Side-chain changes in an antibody against a STAS/SEC14 domain protein

The target is a STAS/SEC14 domain-containing protein from Colwelliaceae. Its site is mostly helical, with acidic residues, several lysines, and a patch of hydrophobic side chains mixed with glutamines.

Target sequence: MGEHGTYSVLLEGELLNINLSGMFNDLATNSLCQLIEAQIESLNGQRFFILLNCIDYQGSTPEAHDISNQHALWLKQQNCVASAIVYKQNFYFNIAKSQQPALSKSKKRKEFFNMQAAKGWLVSLF

Starting antibody Fv: VH: QVQLVQSGAEVKKPGASVKVSCKAFGYTFTNYFMYWVRQAPGQGLEWVGWIRPYDGRTNYAQKFQGRVTMTRDTSISTAYMELSRLRSDDTAVYYCARVGRDELPLDIWGQGTMVTVSS VL: DIQMTQSPSSVSASVGDRVTIACRASESIDDDLNWYQQRPGKAPQLLIYAASTLESGVPSRFSGSGSGTDFTLTINSLQPEDFATYYCQQDYLSPQTFGGGTKLEIK

Co-folded model of the target and the binder:
């Protein structure tokens, strides 16, 4: 079974830009999480911010949610100052929060309906 | 019933290796991190490392880097910790412990495995 | 690494007493502080997480409080089974670190 879901991850200084598109299976989710984890590890403990673009995100399989939950637990112990999550409607992200208890309990996350507001908030925390 | 059952006590000479097992019951093994924590006689708790059973990713405490290897066999829901080049100050009880699904506390602990290193 | 300091290292008390154990973090850890009980010869068991939330099945005589750097565990009306060693642990940043422990002994 091949990967389903597409993504990009780009670390620009302290800002980790993540874009998700489509529906994610476990294979794509594992690849995405490993790439994110490698980028964060390259910072050697330096602080960072996350901008997560979920505008085109269309959900995940149950197995993908389980992988994402473990990634969220790993992320809680990293030097993340803040994360901004962007979507046009909250349906798929609310399902993710219900299936990923670690995500729903994140303390450093704020949700936005547009990229400009999310970027403005993150920049205000620099 | 959720529980972790560890292998039995080991007596080793300095320079040897030991491999401790930790078998999980009553939950989906691959959904939870497994930590290893040790306790020297009369001393406190010391983190050794963790393994993520889903993909086998590990993270080790600096003092054990290069001497510890954590693995798992998902087909039998079992985690392993191997410590090499043993020294007398490695004498301790070694615990496996599960991280919860929603929070980071160690919610389920194994019974412990005594490893004694003596010449 | 975040260092966790417990005090006192030991305390003697009688059944029925109220006991308070302190834990201090070397830097702010918000409320990301856990308490474990270890009875003699047994594995540790989780008592309290997120500074003040009791784990399922833990008697209500146990309570936790604090945030930032200063935390306490309180045991009201000690029972015979409460004579044990108590450890705090931060899970705010990797690596997670434990306090040195507080041994609670029967007087």
């Amino acid at each position: 079974m091949g990967e389903h879901g597409t993504y990009s991850v780009l670390l620009e200084g302290e800002l980790l830009n993540i874009n998700l598109s489509g529906m994610f299976n476990d294979l794509a989710t594992n690849s995405l999480c490993q790439l994110i984890e490698a980028q964060i590890e390259s910072l050697n403990g330096q602080r960072f911010f996350i901008l997560l673009n979920c505008i085109d995100y269309q959900g995940s399989t149950p197995e993908a949610h389980d992988i994402s939950n473990q990634h969220a637990l790993w992320l809680k112990q990293q030097n993340c100052v803040a994360s901004a999550i962007v979507y046009k409607q909250n349906f798929y992200f609310n399902i993710a929060k219900s299936q990923q208890p670690a995500l729903s309990k994140s303390k450093k996350r704020k949700e936005f309906f547009n990229m400009q507001a999310a970027k403005g908030w993150l920049v205000s925390l620099f | 019933q959720v529980q972790l059952v560890q292998s039995g006590a080991e007596v080793k000479k300095p320079g040897a290796s030991v491999k401790v097992s930790c078998k999980a019951f009553g939950y989906t093994f691959t959904n939870y991190f497994m930590y290893w924590v040790r306790q020297a006689p009369g001393q406190g708790l010391e983190w050794v490392g963790w393994i993520r059973p889903y993909d086998g990713r590990t993270n080790y405490a600096q003092k054990f880097q290069g001497r510890v290897t954590m693995t798992r066999d998902t087909s039998i829901s079992t985690a392993y910790m191997e410590l090499s080049r043993l020294r007398s100050d490695d004498t301790a009880v070694y615990y496996c412990a599960r991280v919860g699904r929603d929070e980071l506390p160690l919610d389920i602990w194994g019974q412990g495995t005594m490893v004694t290193v003596s010449s | 690494d975040i260092q966790m300091t417990q005090s006192p290292s030991s305390v003697s008390a009688s059944v029925g007493d109220r006991v308070t154990i302190a834990c201090r973090a070397s830097e702010s850890i918000d409320d990301d502080l856990n308490w474990y009980q270890q009875r003699p010869g047994k594995a540790p068991q989780l008592l309290i997480y997120a500074a003040s939330t009791l784990e399922s099945g833990v008697p209500s005589r146990f309570s936790g409080s604090g945030s930032g750097t200063d935390f306490t565990l309180t045991i009201n009306s000690l029972q015979p089974e409460d004579f044990a060693t108590y450890y705090c642990q931060q899970d705010y940043l990797s690596p997670q670190t434990f306090g040195g422990g507080t041994k609670l002994e029967i007087k």

All structures and binding outcomes here are computed, not measured. Numbering is sequential along each chain, and antibody residues are marked heavy-chain or light-chain. Each trial modifies the parent, the best design so far.

Trial 1 is light-chain Asp31→Asn + Gln96→Met. The aspartate forms a salt bridge with target Lys107, and the glutamine hydrogen-bonds to target Gln77. The pair greatly weakens predicted binding and is dropped. No reliable pose emerges, so the loss of these polar contacts is only a plausible cause.

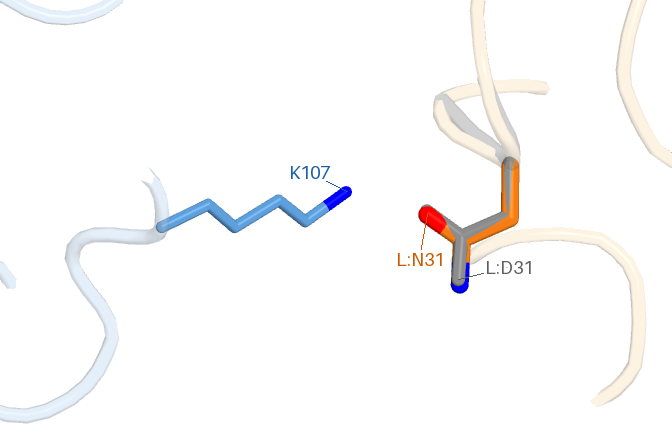
Light-chain Asp31→Asn is overlaid on the parent's pose near target Lys107, with the old side chain gray, the new one orange and the target blue. Throughout, dashed lines are the polar contacts of just the one model drawn; some don't hold up in repeat predictions, and the text doesn't count them.

Trial 2 is heavy-chain Tyr54→Leu + Arg101→Gln. The tyrosine rests on target Asn30 and Ile67, while the arginine pairs with target Asp66 and contacts Asn69, Gln99 and Pro101. In silico, affinity declines sharply relative to the parent, which stays. The pose is uncertain, but glutamine cannot form a salt bridge, and leucine offers less surface than a ring.

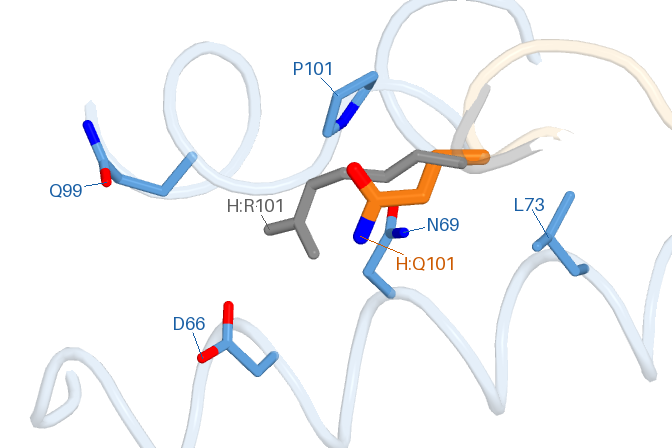
Heavy-chain Arg101→Gln is overlaid on the parent's pose near target Asp66, Asn69, Gln99 and Pro101.

Trial 3 is heavy-chain Tyr54→Trp + Arg57→Ile + Glu103→Phe. Besides the same tyrosine, it replaces an arginine paired with target Glu37 and Glu41 and a glutamate paired with target Lys76 and Lys105. The modelled interaction loses much of its strength, and the parent stands. Without a trustworthy pose, lost charges and added bulk both remain possible explanations.

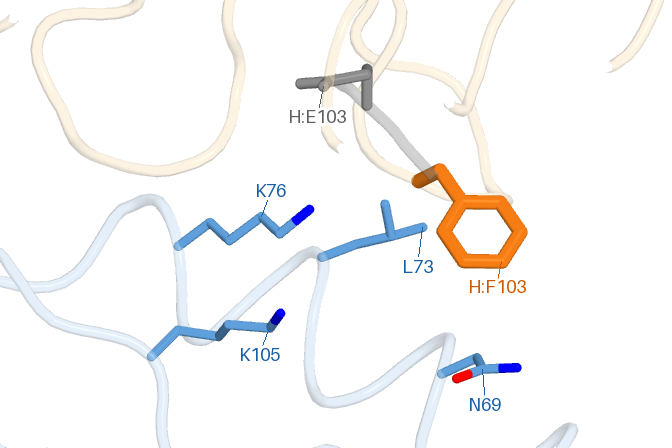
Heavy-chain Glu103→Phe is shown with target Asn69, Leu73, Lys76 and Lys105.

Trial 4 is heavy-chain Arg57→Lys alone. This CDR-H2 arginine lies against target Trp74 while bridging Glu37 and Glu41. Following the change, the antibody is expected to bind more tightly, and it becomes the parent. Lysine keeps those contacts. Heavy-chain Phe33 now reaches target Trp74 and heavy-chain Trp50 hydrogen-bonds to target Gln77, although a salt bridge to target Lys76 is lost. The smaller cation may let its aromatic neighbours settle better.

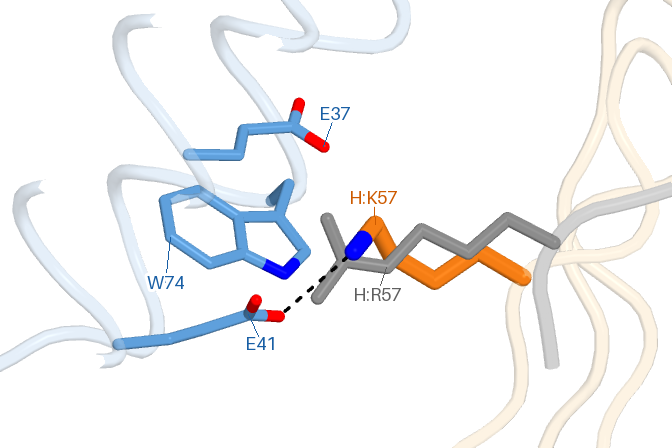
Heavy-chain Arg57→Lys is shown with target Glu37, Glu41 and Trp74.

Trial 5 is heavy-chain Asn31→Ser + light-chain Tyr92→Asp. The asparagine grazes target Asp66 and Gln70, and the tyrosine grazes target Lys76 and Lys108. With both changes in place, predicted binding rises, and they are carried forward. Serine hydrogen-bonds to target Asp66, while aspartate makes only faint contact with target Lys76 and Gln77. The new bond or the added negative charge near the lysines could be responsible.

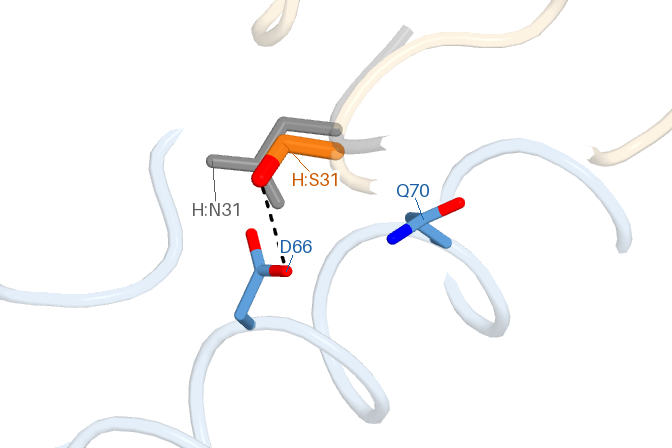
Heavy-chain Asn31→Ser is shown with target Asp66 and Gln70.

Trial 6 is heavy-chain Trp50→Leu, replacing a CDR-H2 ring that sits against target Trp74. This change severely weakens computed binding and is discarded. Leucine misses target Trp74 and only brushes Gln77. Hydrophobic character alone is apparently insufficient here, where the reach and broad face of tryptophan seem to matter.

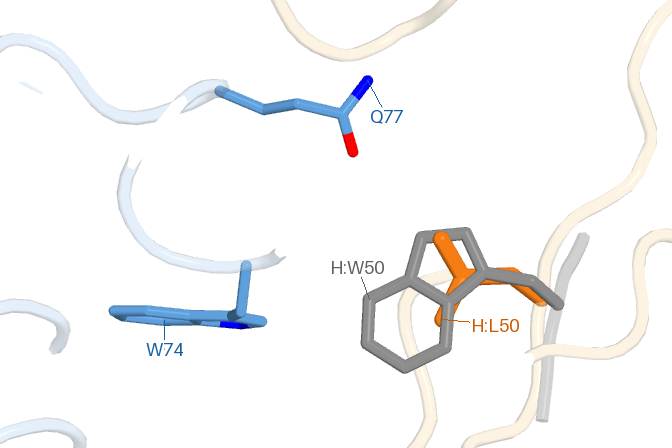
Heavy-chain Trp50→Leu is shown with target Trp74 and Gln77.

Trial 7 is heavy-chain Tyr54→Met + Arg101→Leu. In this parent the tyrosine touches target Ile67 and Gln70, and the arginine still engages target Asp66, Asn69, Gln99 and Pro101. In silico, affinity drops far below that of the parent, which is retained. Methionine preserves the tyrosine's contacts, but leucine loses the arginine's and merely skims target Leu73. That points to the missing arginine as the likelier cause.

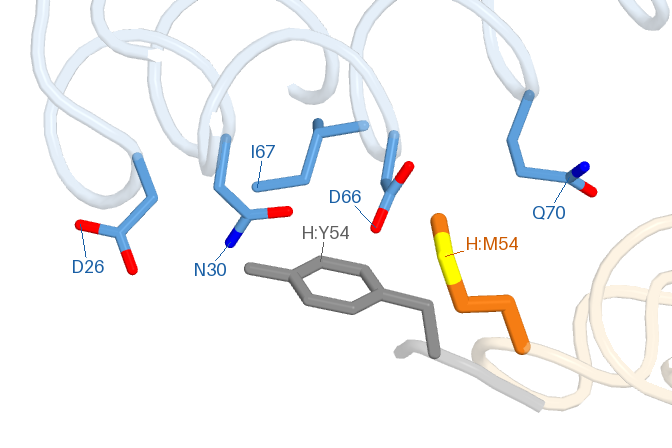
Heavy-chain Tyr54→Met is shown with target Asn30, Ile67 and Gln70.

Trial 8 is heavy-chain Val99→Leu + Gly100→Ser + Pro105→Ala, all in CDR-H3. The glycine lightly touches target Leu73, and the others make no lasting contact. The modelled interaction gains strength, making this the new parent. The new residues hardly meet the target either, but heavy-chain Trp50 and light-chain Gln96 regain hydrogen bonds to target Gln77, while some CDR-H3 contacts disappear. A shift in loop shape is possible, though the contacts do not clearly explain the gain.

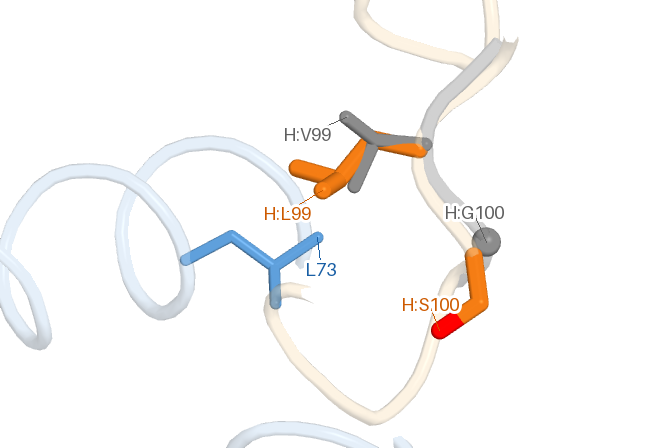
Heavy-chain Val99→Leu + Gly100→Ser is shown with target Leu73.

Trial 9 is heavy-chain Lys57→Asn + Asn59→Thr. The lysine engages target Glu37, Glu41 and Trp74, whereas the asparagine just reaches target Gln77. Following these changes, the antibody is predicted to bind less tightly, so neither is kept. Heavy-chain Asn57 forms no salt bridges, and the threonine has no stable partner. Removing a positive charge beside two glutamates probably accounts for the decline.

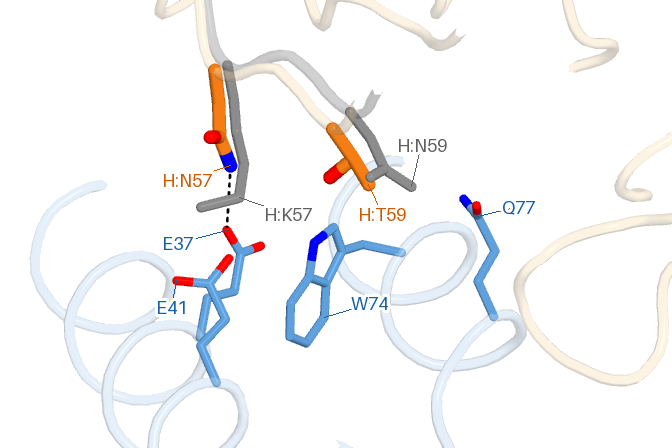
Heavy-chain Lys57→Asn + Asn59→Thr is shown with target Glu37, Glu41, Trp74 and Gln77.

Trial 10 is heavy-chain Asp102→Phe + heavy-chain Glu103→Asp + light-chain Asp92→Thr. Both heavy-chain acids pair with target Lys105, the glutamate also with Lys76, and the light-chain aspartate grazes target Lys76 and Gln77. With these in place, computed binding stays about level, and the parent remains. Phenylalanine lies against target Pro101 and Lys105, while the other new residues make only slight contact. The lost salt bridges may contribute little, or the ring's packing may compensate.

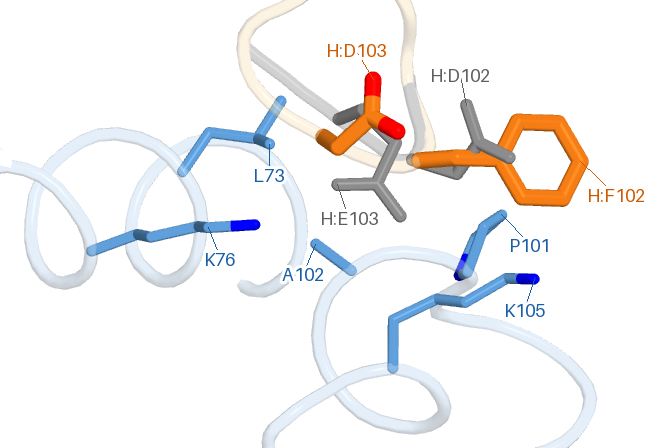
Heavy-chain Asp102→Phe + Glu103→Asp is shown with target Lys76, Pro101 and Lys105.

Trial 11 is heavy-chain Tyr32→Met + heavy-chain Asp55→Tyr + light-chain Asp92→Ser. Heavy-chain Asp55 hydrogen-bonds to target Gln34, while the other two sit loosely by target Gln70 and Lys76, respectively. The combination greatly weakens predicted binding and is set aside. The new tyrosine lies on target Asn30, heavy-chain Lys57 leaves target Trp74, and light-chain Asp32 loses target Lys107. The bulky ring may disturb the fit, but no change is isolated.

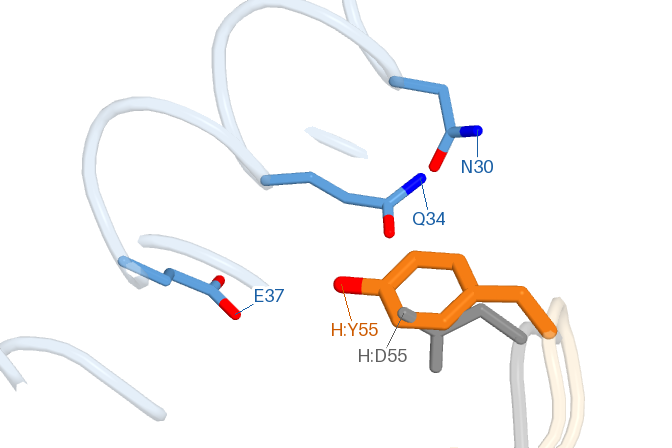
Heavy-chain Asp55→Tyr is shown with target Asn30, Gln34 and Glu37.

Trial 12 is heavy-chain Arg101→Gln + light-chain Asp31→Thr + light-chain Asp32→Arg. The old arginine pairs with target Asp66, both aspartates with target Lys107, and the second also with Lys76. In silico, affinity declines steeply, leaving the parent in place. Glutamine retains a backbone hydrogen bond to target Asn69, but all those salt bridges vanish and neither light-chain replacement holds a contact. Poorer charge matching is the likely reason.

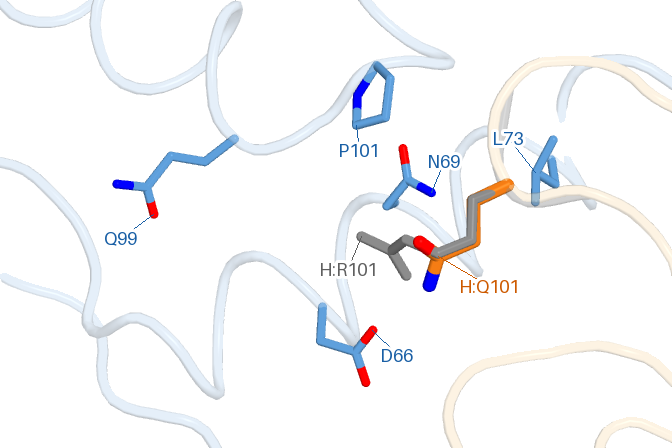
Heavy-chain Arg101→Gln is shown with target Asp66, Asn69 and Leu73.

Trial 13 is heavy-chain Trp50→Met + Tyr54→Pro. The tryptophan contacts target Trp74 and Gln77, and the tyrosine covers target Asn30 and Ile67. The modelled interaction loses a great deal of strength, and the parent is kept. Methionine scarcely reaches target Gln77, and proline only grazes target Gln70. Lost aromatic packing probably matters, and proline may also distort CDR-H2.

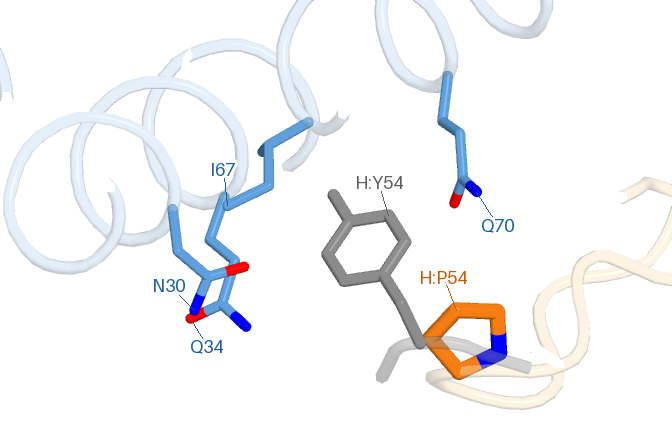
Heavy-chain Tyr54→Pro is shown with target Asn30, Gln34, Ile67 and Gln70.

Trial 14 is heavy-chain Arg101→Met + Glu103→Ile. The arginine holds target Asp66 and Asn69, and the glutamate pairs with target Lys76 and Lys105. Following these changes, the antibody is expected to bind far less tightly, and they are dropped. Methionine lies against target Gln70 and Leu73, while isoleucine finds no steady partner. Since the glutamate's salt bridges disappear without net cost in trial 10, suspicion falls mainly on losing the arginine.

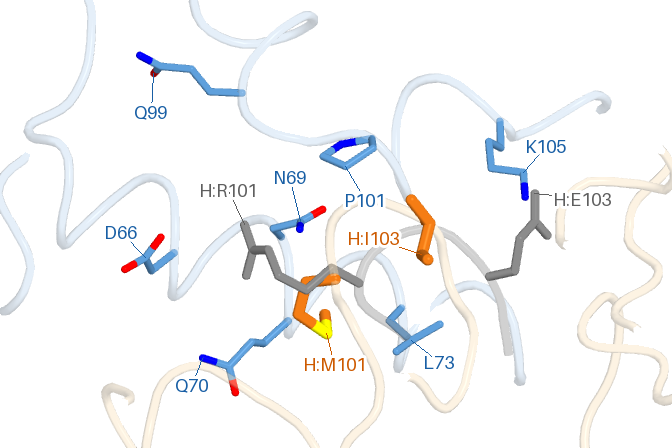
Heavy-chain Arg101→Met + Glu103→Ile is shown with target Asp66, Asn69, Gln70, Leu73 and Lys105.

The best design overall comes from trial 8 and carries heavy-chain Asn31→Ser + Arg57→Lys + Val99→Leu + Gly100→Ser + Pro105→Ala, together with light-chain Tyr92→Asp. It is predicted to bind far better than the start, with a confidently modelled interface.

Final sequence: VH: QVQLVQSGAEVKKPGASVKVSCKAFGYTFTSYFMYWVRQAPGQGLEWVGWIRPYDGKTNYAQKFQGRVTMTRDTSISTAYMELSRLRSDDTAVYYCARLSRDELALDIWGQGTMVTVSS VL: DIQMTQSPSSVSASVGDRVTIACRASESIDDDLNWYQQRPGKAPQLLIYAASTLESGVPSRFSGSGSGTDFTLTINSLQPEDFATYYCQQDDLSPQTFGGGTKLEIK

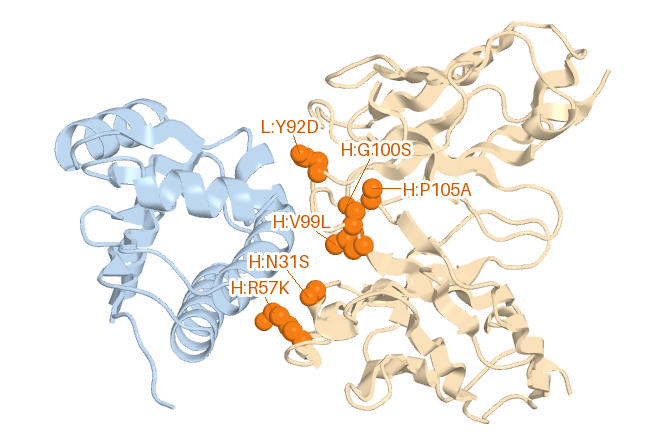
The final complex shows the target in pale blue, the antibody in pale orange and side chains that differ from the start as orange spheres.

Against this target, the predictions favor hydrophobic packing surrounded by matched charges. Heavy-chain Phe33, Trp50 and Leu104 cover target Leu73 and Trp74, while heavy-chain Trp50 and light-chain Ser94 and Gln96 hydrogen-bond to target Gln77. Single changes give the firmest preferences: tryptophan over leucine at heavy-chain 50, and lysine over arginine at heavy-chain 57, facing target Glu37 and Glu41.

Combined changes suggest, less directly, keeping heavy-chain Arg101 and a small hydrogen-bond donor at heavy-chain 31 for target Asp66, heavy-chain Tyr54 and Asp55 for target Ile67 and Gln34, and acids at light-chain 31 and 32 for target Lys107. Heavy-chain 102 and 103 tolerate at least one alternative combination, and heavy-chain 99, 100 and 105 help as a group despite little contact. The predictions favor avoiding smaller replacements for the CDR-H2 rings, and neutral or like-charged side chains opposite target Glu37, Glu41, Asp66 and Lys107.